# Substitutions in a minibinder against a bacterial cytochrome c

The surface covered by the binder was a largely helical face of a cytochrome c from Gammaproteobacteria. It combined a nonpolar patch of methionines and prolines with a border of acidic and basic side chains. Every structure and binding outcome described here came from computation, with no experimental measurement behind it.

Target sequence: MKKTTQSIVFALIASLSLTMPAWSGEELDRRESLNLTASEKHHLLSEMRTMLGSIQGILTGIGTEDRDLIMRSAREAGMQMTRGTPQSLKQKLPPAFKEIGPPTHMMFDELAVRAETDDMATLAEFTGQLMRKCQQCHAKFKAD

Starting minibinder, 63 residues: MDKRLLRILERIIKRNYDVIKDFFGDDSEESLKDMLEERYGIKRDSPDGKKLVEVFRKKLKEN

Backbone model:
């Protein structure tokens, strides 16, 4: 009889716990979610890693005055990179994302052309302007 | 507008017309105009703006 009474109480407590709404604290990250599938998130994060590698190569090339490295590195993150973006991901990109993303890729293409003749200080300043676009997008959106 | 910038943008458009079309679809021409205005200050009704859009149109027609 004692065990039967305790089992009823545990069942009631467990039922109440299962029916209570999950309360999470207020999320401090107010960025817009892109609401991606796992596959779409993988592609986007892979593209972000490629763009980071492009910036690393550009900065190394500037520091060593290697124009060919700057040009090749910049082209890796140009508009042609969007050829690999899945159609389902493109359809989920809000207008505000499309106002930042493609122009940023065009800036990588512009840097690749400018690297043929611009001095290294000018290329470094341009790279700083380019990275400001990265900050704009990352201030607005999260890939979750 | 700086003639060098115009030549740079022509090269970028000629190289990337297909992915611009693929990304923006039916909005591709208007999106190109928007990018030229926002990034470069090139107004869509200017001679330079019209020339760059015509480069885009010609590449699409040829391919």
């Amino acid at each position: 009889m004692k065990k039967t009474t305790q089992s009823i109480v545990f069942a009631l407590i467990a039922s109440l716990s299962l029916t209570m709404p999950a309360w999470s604290g207020e999320e401090l990250d107010r960025r817009e979610s892109l609401n991606l599938t796992a596959s779409e998130k993988h592609h986007l994060l892979s593209e972000m890693r490629t763009m980071l590698g492009s910036i690393q190569g550009i900065l190394t090339g500037i520091g060593t005055e290697d124009r060919d490295l700057i040009m090749r590195s910049a082209r890796e993150a140009g508009m042609q990179m969007t050829r690999g973006t899945p159609q389902s991901l493109k359809q989920k990109l809000p207008p505000a994302f499309k106002e930042i993303g493609p122009p940023t890729h065009m800036m990588f293409d512009e840097l690749a052309v400018r690297a043929e003749t611009d001095d290294m200080a000018t290329l470094a300043e341009f790279t700083g302007q380019l990275m400001r676009k990265c900050q704009q997008c990352h201030a607005k959106f999260k890939a979750d | 507008m700086d003639k060098r910038l115009l030549r740079i943008l022509e090269r970028i458009i000629k190289r990337n017309y297909d992915v611009i079309k693929d990304f923006f679809g039916d909005d591709s021409e208007e999106s190109l105009k928007d990018m030229l205005e926002e990034r470069y200050g090139i107004k869509r009704d200017s001679p330079d703006g019209k020339k760059l859009v015509e480069v885009f149109r010609k590449k699409l027609k040829e391919n």

The binder's first helix ran from the target's Arg114 and Asp118, past Met79 and Gln80, to Lys98 and Pro102. Its second helix met target Pro103, Met106, Met107 and Glu110. Each variant was compared with its parent, the best design up to that point.

## 1. R4W + F24V

This pair was predicted to impair binding severely. In the first helix, binder Arg4 had formed a salt bridge with target Asp118 and a hydrogen bond with Thr117, despite the nearby positive charge of Arg114. Tryptophan gave up both bonds and simply rested against Arg114. At the helix's far end, Val24 touched target Lys98 instead of Pro102, the phenylalanine's partner. Either loss could have mattered, and the starting design remained the parent.

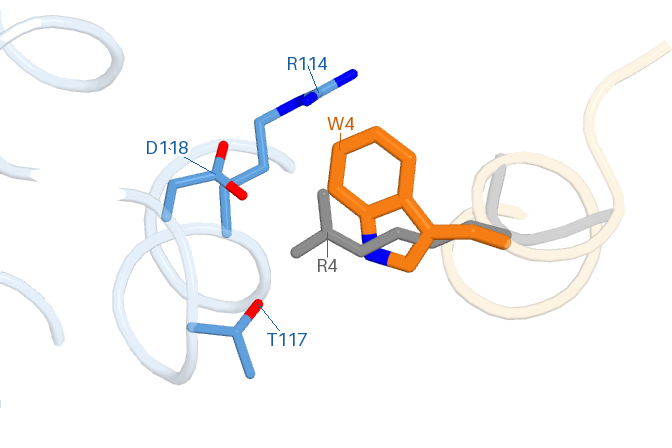
R4W near target Arg114, Thr117 and Asp118, with the old side chain in gray, the new one in orange and target residues in blue. Each close-up shows one of several predicted models, with close polar atoms joined by dashes; the text counts only contacts that most of the models share.

## 2. V19A

Alanine at position 19 was predicted to improve binding. Like valine, it lay against target Met79, Gln80 and Arg83. Around it, binder Asp18 gained a hydrogen bond to Gln80 and closer contact with Arg83, while Ile12 reached target Met106 and Ile8 lost touch with Glu110. The smaller side chain probably let the first helix settle more comfortably against the target. V19A was carried forward.

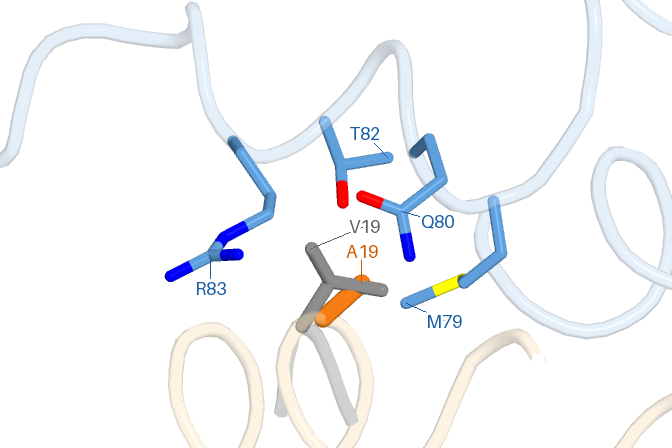
V19A beside target Met79, Gln80, Thr82 and Arg83.

## 3. A19L + F23L

The two leucines were expected to hurt badly. Leu19 kept alanine's partners, but binder Asn16 and Asp18 lost their hydrogen bonds to target Asp109 and Gln80, respectively. Binder Phe23 had spread across target Met79, Thr82, Lys90, Leu93, Lys98 and Pro102, whereas Leu23 reached only Thr82, Lys90 and Pro102. Crowding at 19 and underfilling at 23 were both plausible causes, and the parent was retained.

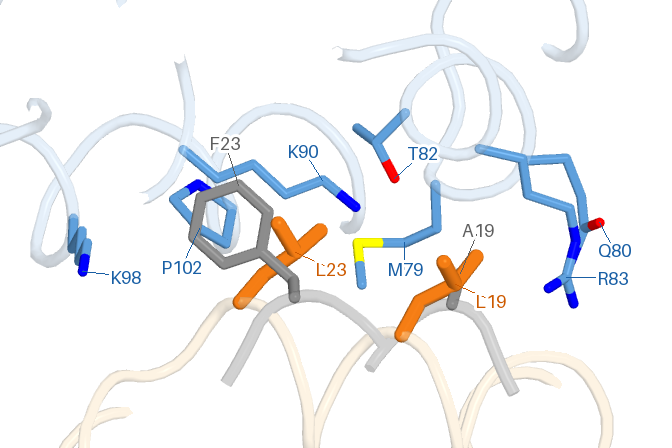
A19L + F23L among target Met79, Gln80, Thr82, Arg83, Lys90, Lys98 and Pro102.

## 4. R39T

Predicted binding hardly changed with R39T. Arg39, in the binder's second helix, had touched target Met107 and formed a salt bridge with Glu110. Threonine lost the bridge, kept Met107 and added Pro103. Exposed salt bridges often contribute little because water competes for both charges, which may have applied here. The parent kept its arginine.

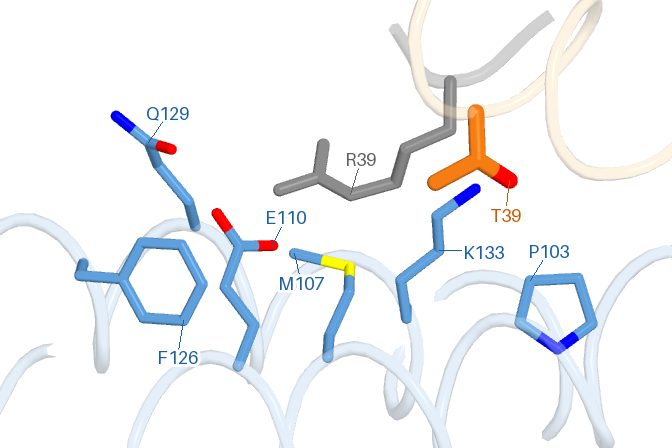
R39T with target Pro103, Met107 and Glu110.

## 5. F24I

Binding was predicted to suffer when isoleucine replaced Phe24. The binder's aromatic ring had rested on target Pro102, which isoleucine only grazed. Binder Phe23 also lost contact with target Lys98, and Asn16 lost its hydrogen bond to Asp109. Flat aromatic faces stack well on proline rings, and a shorter, branched side chain apparently could not stand in. The substitution was dropped.

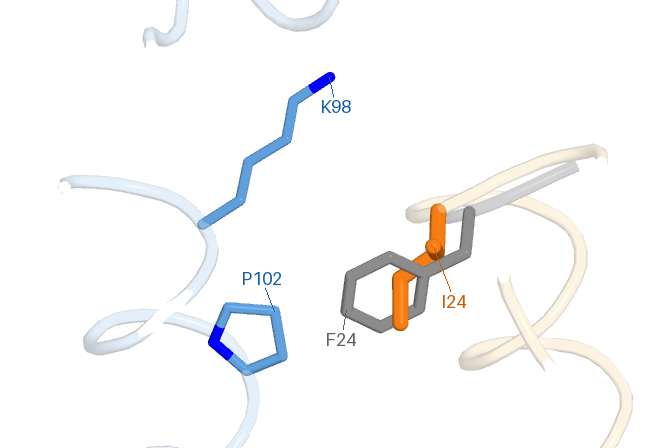
F24I beside target Lys98 and Pro102.

## 6. R39N

Asparagine at 39 was expected neither to help nor to hurt. It touched target Pro103, giving up arginine's contact with Met107 and the salt bridge to Glu110. Binder Ile12 and Ile20 also drew away from target Met106, while Ile8 regained Glu110. These rearrangements seemed to carry little net cost, and the parent stayed in place.

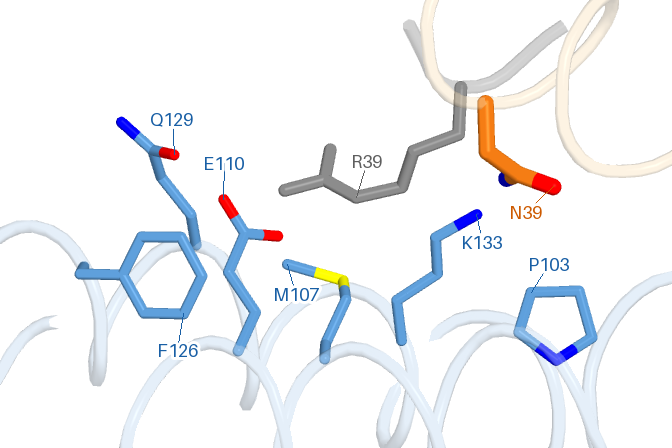
R39N near target Pro103, Met107 and Glu110.

## 7. R39E

Reversing the charge with R39E left predicted binding about the same. Binder Glu39 exchanged Met107 for Pro103 on the target and formed a salt bridge with Lys133 in place of arginine's bridge with Glu110. With both an acid and a base within reach, this position could evidently accommodate either charge. The variant was not adopted.

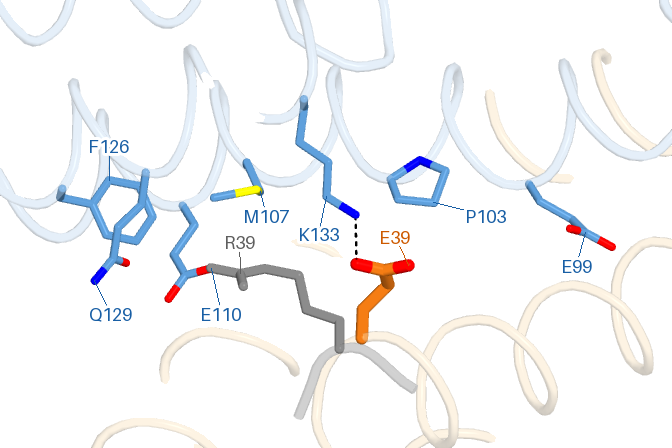
R39E with target Pro103, Met107, Glu110 and Lys133.

## 8. I8L + A19V

A large loss of binding was predicted for this combination. In the binder's first helix, Leu8 kept isoleucine's contacts with target Val113 and Arg114 and added Glu110. Val19 had the same partners as alanine, but binder Asp18 no longer nestled against target Arg83, and Asp22 lost its salt bridge to that residue. Valine had already compared poorly with alanine, so it probably contributed, although the share due to Leu8 was unresolved. Neither substitution was kept.

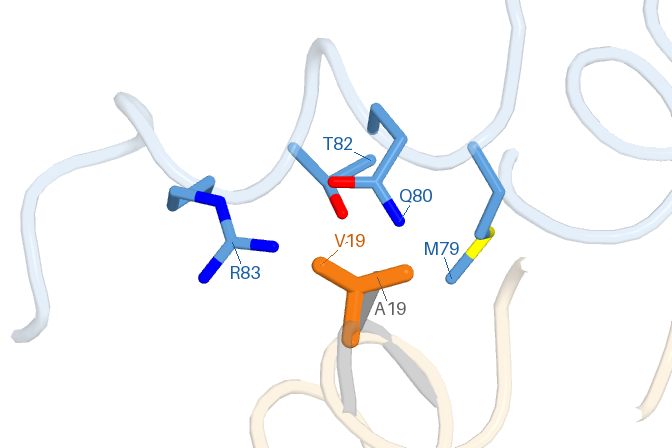
A19V beside target Met79, Gln80, Thr82 and Arg83.

## 9. R39N + K61A

These substitutions together had no appreciable effect on predicted binding. Binder Asn39 again traded target Met107 and Glu110 for Pro103. Position 61, in the binder's third helix, made no lasting contact with the target as lysine or alanine. The outcome matched R39N alone, suggesting that Lys61 mattered little to the interface, and the parent was unchanged.

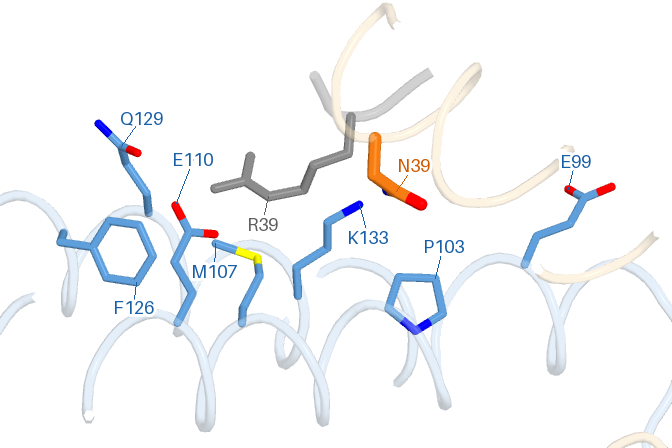
R39N with target Pro103, Met107 and Glu110.

## 10. A19G + D22N

This variant was expected to hurt binding substantially. Glycine removed the binder methyl group that had met target Met79, Gln80 and Arg83, leaving a backbone hydrogen bond to Thr82. Binder Asn22 exchanged the salt bridge with target Arg83 for backbone-mediated hydrogen bonds to Thr82 and Lys90, and Phe23 lost Met79. Glycine also tends to destabilize helices, so the new bonds may not have repaid the lost packing, rigidity and charge pairing. The pair was discarded without either effect being isolated.

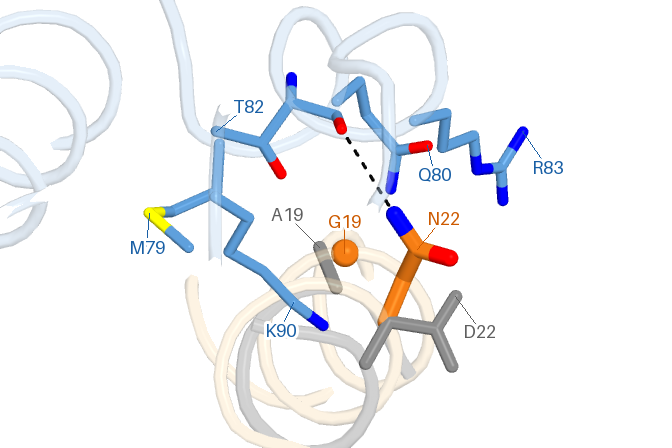
A19G + D22N near target Met79, Gln80, Thr82, Arg83 and Lys90.

## 11. F23W + F24Y

The predictions put this variant level with the parent. Binder Trp23 covered the same target residues as phenylalanine, including Met79, Leu93 and Pro102, and Tyr24 preserved the contact with Pro102. Set beside the variants with aliphatic side chains here, this suggested that a broad aromatic face mattered more than the particular ring. Both phenylalanines stayed.

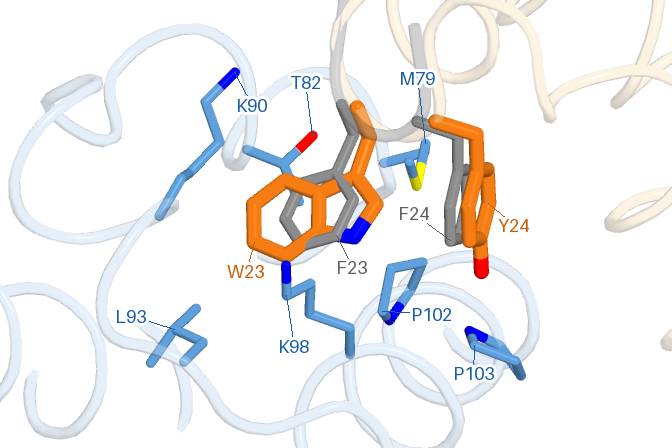
F23W + F24Y among target Met79, Thr82, Lys90, Leu93, Lys98 and Pro102.

## 12. M35Q

M35Q was predicted to be essentially neutral. In the binder's second helix, glutamine lay against target Pro103 and Met106 just as methionine had, although binder Ile12 slipped away from Met106. A flexible side chain of similar length seemed sufficient, even with a polar tip. Met35 was retained.

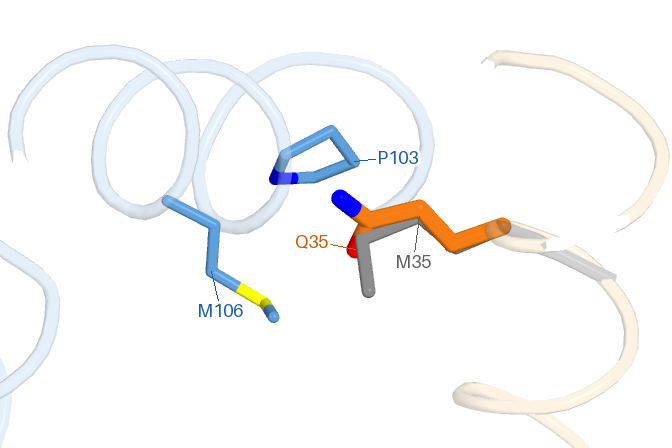
M35Q against target Pro103 and Met106.

## 13. R39T + Y40W

Together, these substitutions were predicted to improve binding. Binder Thr39 again touched target Pro103 and Met107 without a salt bridge. Tyr40 had leaned against target Glu110 and hydrogen-bonded to it; Trp40 kept a hydrogen bond to Glu110 but laid its larger ring against Met106. Because R39T alone had been neutral in the same parent, the gain most likely came from tryptophan, whose indole can donate a hydrogen bond while covering nonpolar surface. Both substitutions joined V19A in the new parent.

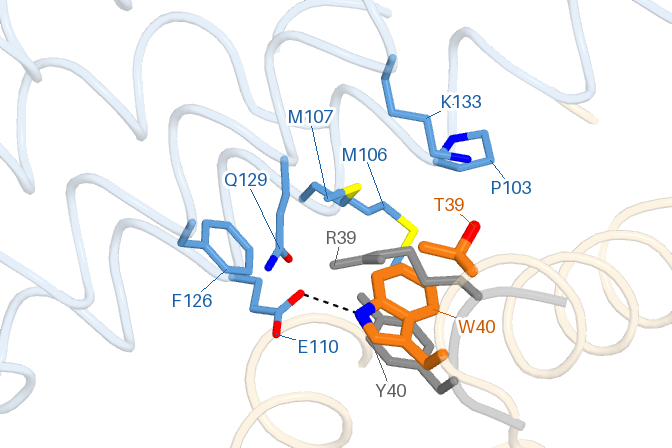
R39T + Y40W with target Pro103, Met106, Met107 and Glu110.

## 14. L5F + I12R

Binding was predicted to fall sharply with this pair in the first helix. Binder Leu5 had only skimmed target Glu110 and Arg114, and phenylalanine made firmer contact with Glu110. Binder Arg12 kept isoleucine's contacts with target Asp109 and Glu110 but exchanged Met106 for Val113, forming no salt bridge with either acid. Placing an unpaired charge in the interface may have been costly, though Phe5 could also have been responsible. The parent was kept.

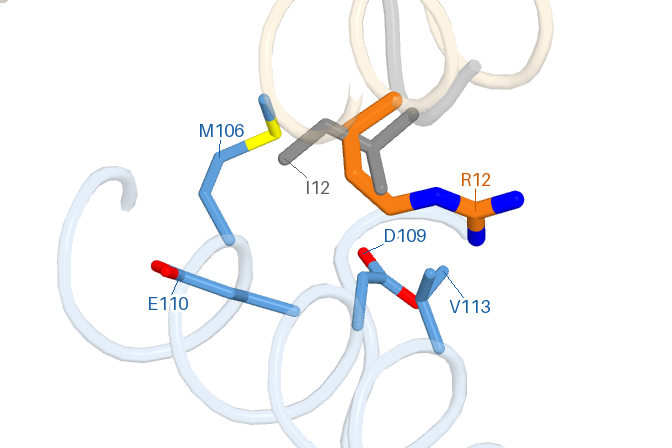
I12R among target Met106, Asp109, Glu110 and Val113.

## 15. N16Y + D18Y

The two tyrosines were expected to hurt. Binder Asn16 had hydrogen-bonded to target Gln80 and Asp109, while Asp18 had a hydrogen bond to Gln80 and a salt bridge with Arg83. The rings still touched the target but made none of these bonds, and binder Arg15 lost its backbone hydrogen bond to Gln80. Bulk seemed a poor replacement for this polar network, and the variant was set aside.

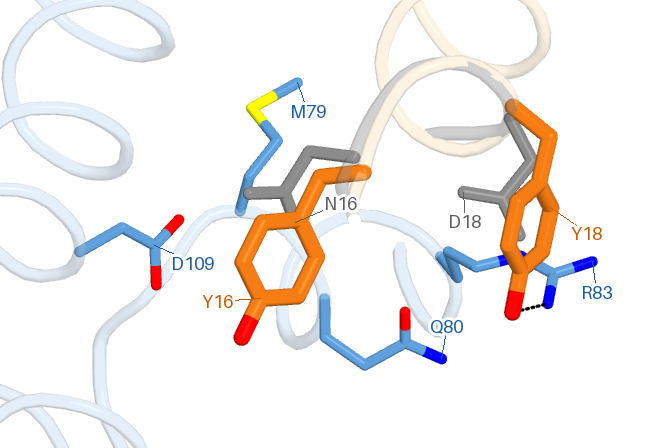
N16Y + D18Y near target Met79, Gln80, Arg83 and Asp109.

## 16. R15M

Methionine at 15 made no real difference to predicted binding. It removed a positive charge from the binder's first helix close to target Arg75, preserved the backbone hydrogen bond to Gln80 and added contact with Asp109. These apparently favorable contacts did not explain the lack of a gain. Arg15 remained.

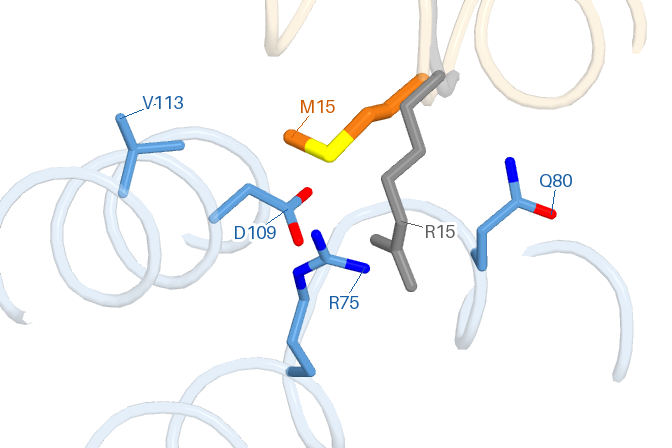
R15M with target Arg75, Gln80, Asp109 and Val113.

## 17. D22L

With D22L, binding was expected to stay much as it was. Binder Leu22 replaced the salt bridge to target Arg83 with nonpolar contact along that side chain, and made a backbone hydrogen bond to Lys90. The bridge therefore looked replaceable, which hinted that glycine had been the larger problem in A19G + D22N. The substitution was not carried forward.

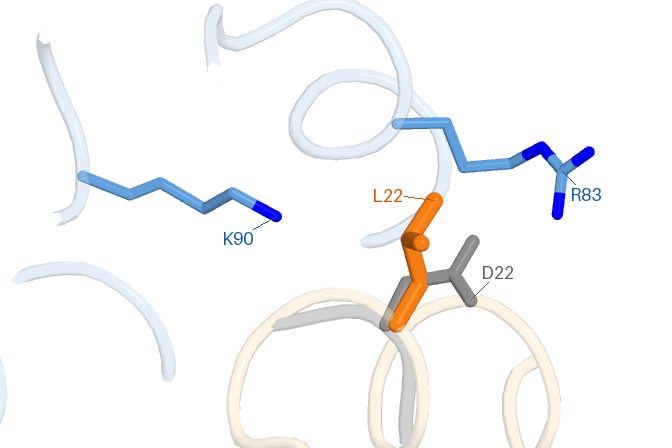
D22L beside target Arg83 and Lys90.

## The final design and what the target favored

The best design overall was variant 13, carrying V19A + R39T + Y40W. It had a confidently modelled interface and was predicted to bind far better than the starting design.

Final sequence: MDKRLLRILERIIKRNYDAIKDFFGDDSEESLKDMLEETWGIKRDSPDGKKLVEVFRKKLKEN

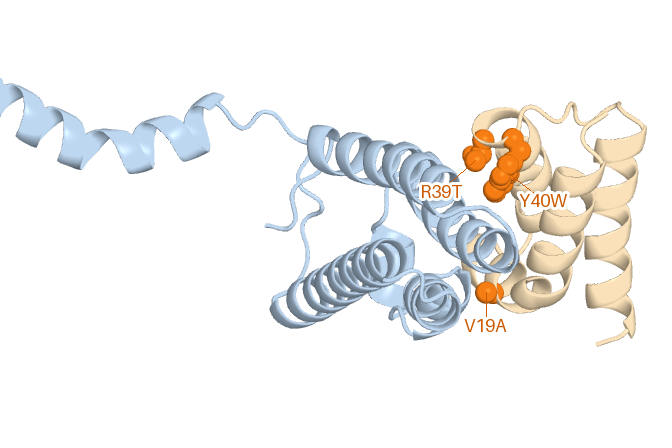
The whole final complex, with the target in pale blue, the binder in pale orange and side chains that differ from the start as orange spheres.

The predictions favored alanine at binder position 19, facing target Met79, Gln80 and Arg83. They favored aromatic rings at 23 and 24, around target Pro102, and tryptophan at 40, where it reached both Met106 and Glu110. Evidence from paired substitutions, which was less decisive, supported keeping binder Arg4 by target Asp118, Ile8 and Ile12 along the helix bearing Glu110, and the compact polar Asn16 and Asp18 by Gln80. Binder positions 15, 22, 35 and 39 tolerated the single substitutions tried.

The clearest things to avoid, by these predictions, were valine at 19 and isoleucine at 24. Leucine or glycine at 19, leucine at 23, valine at 24, arginine at 12 and large rings in place of the polar residues at 4, 16 and 18 also warranted caution, although each had appeared only alongside another substitution.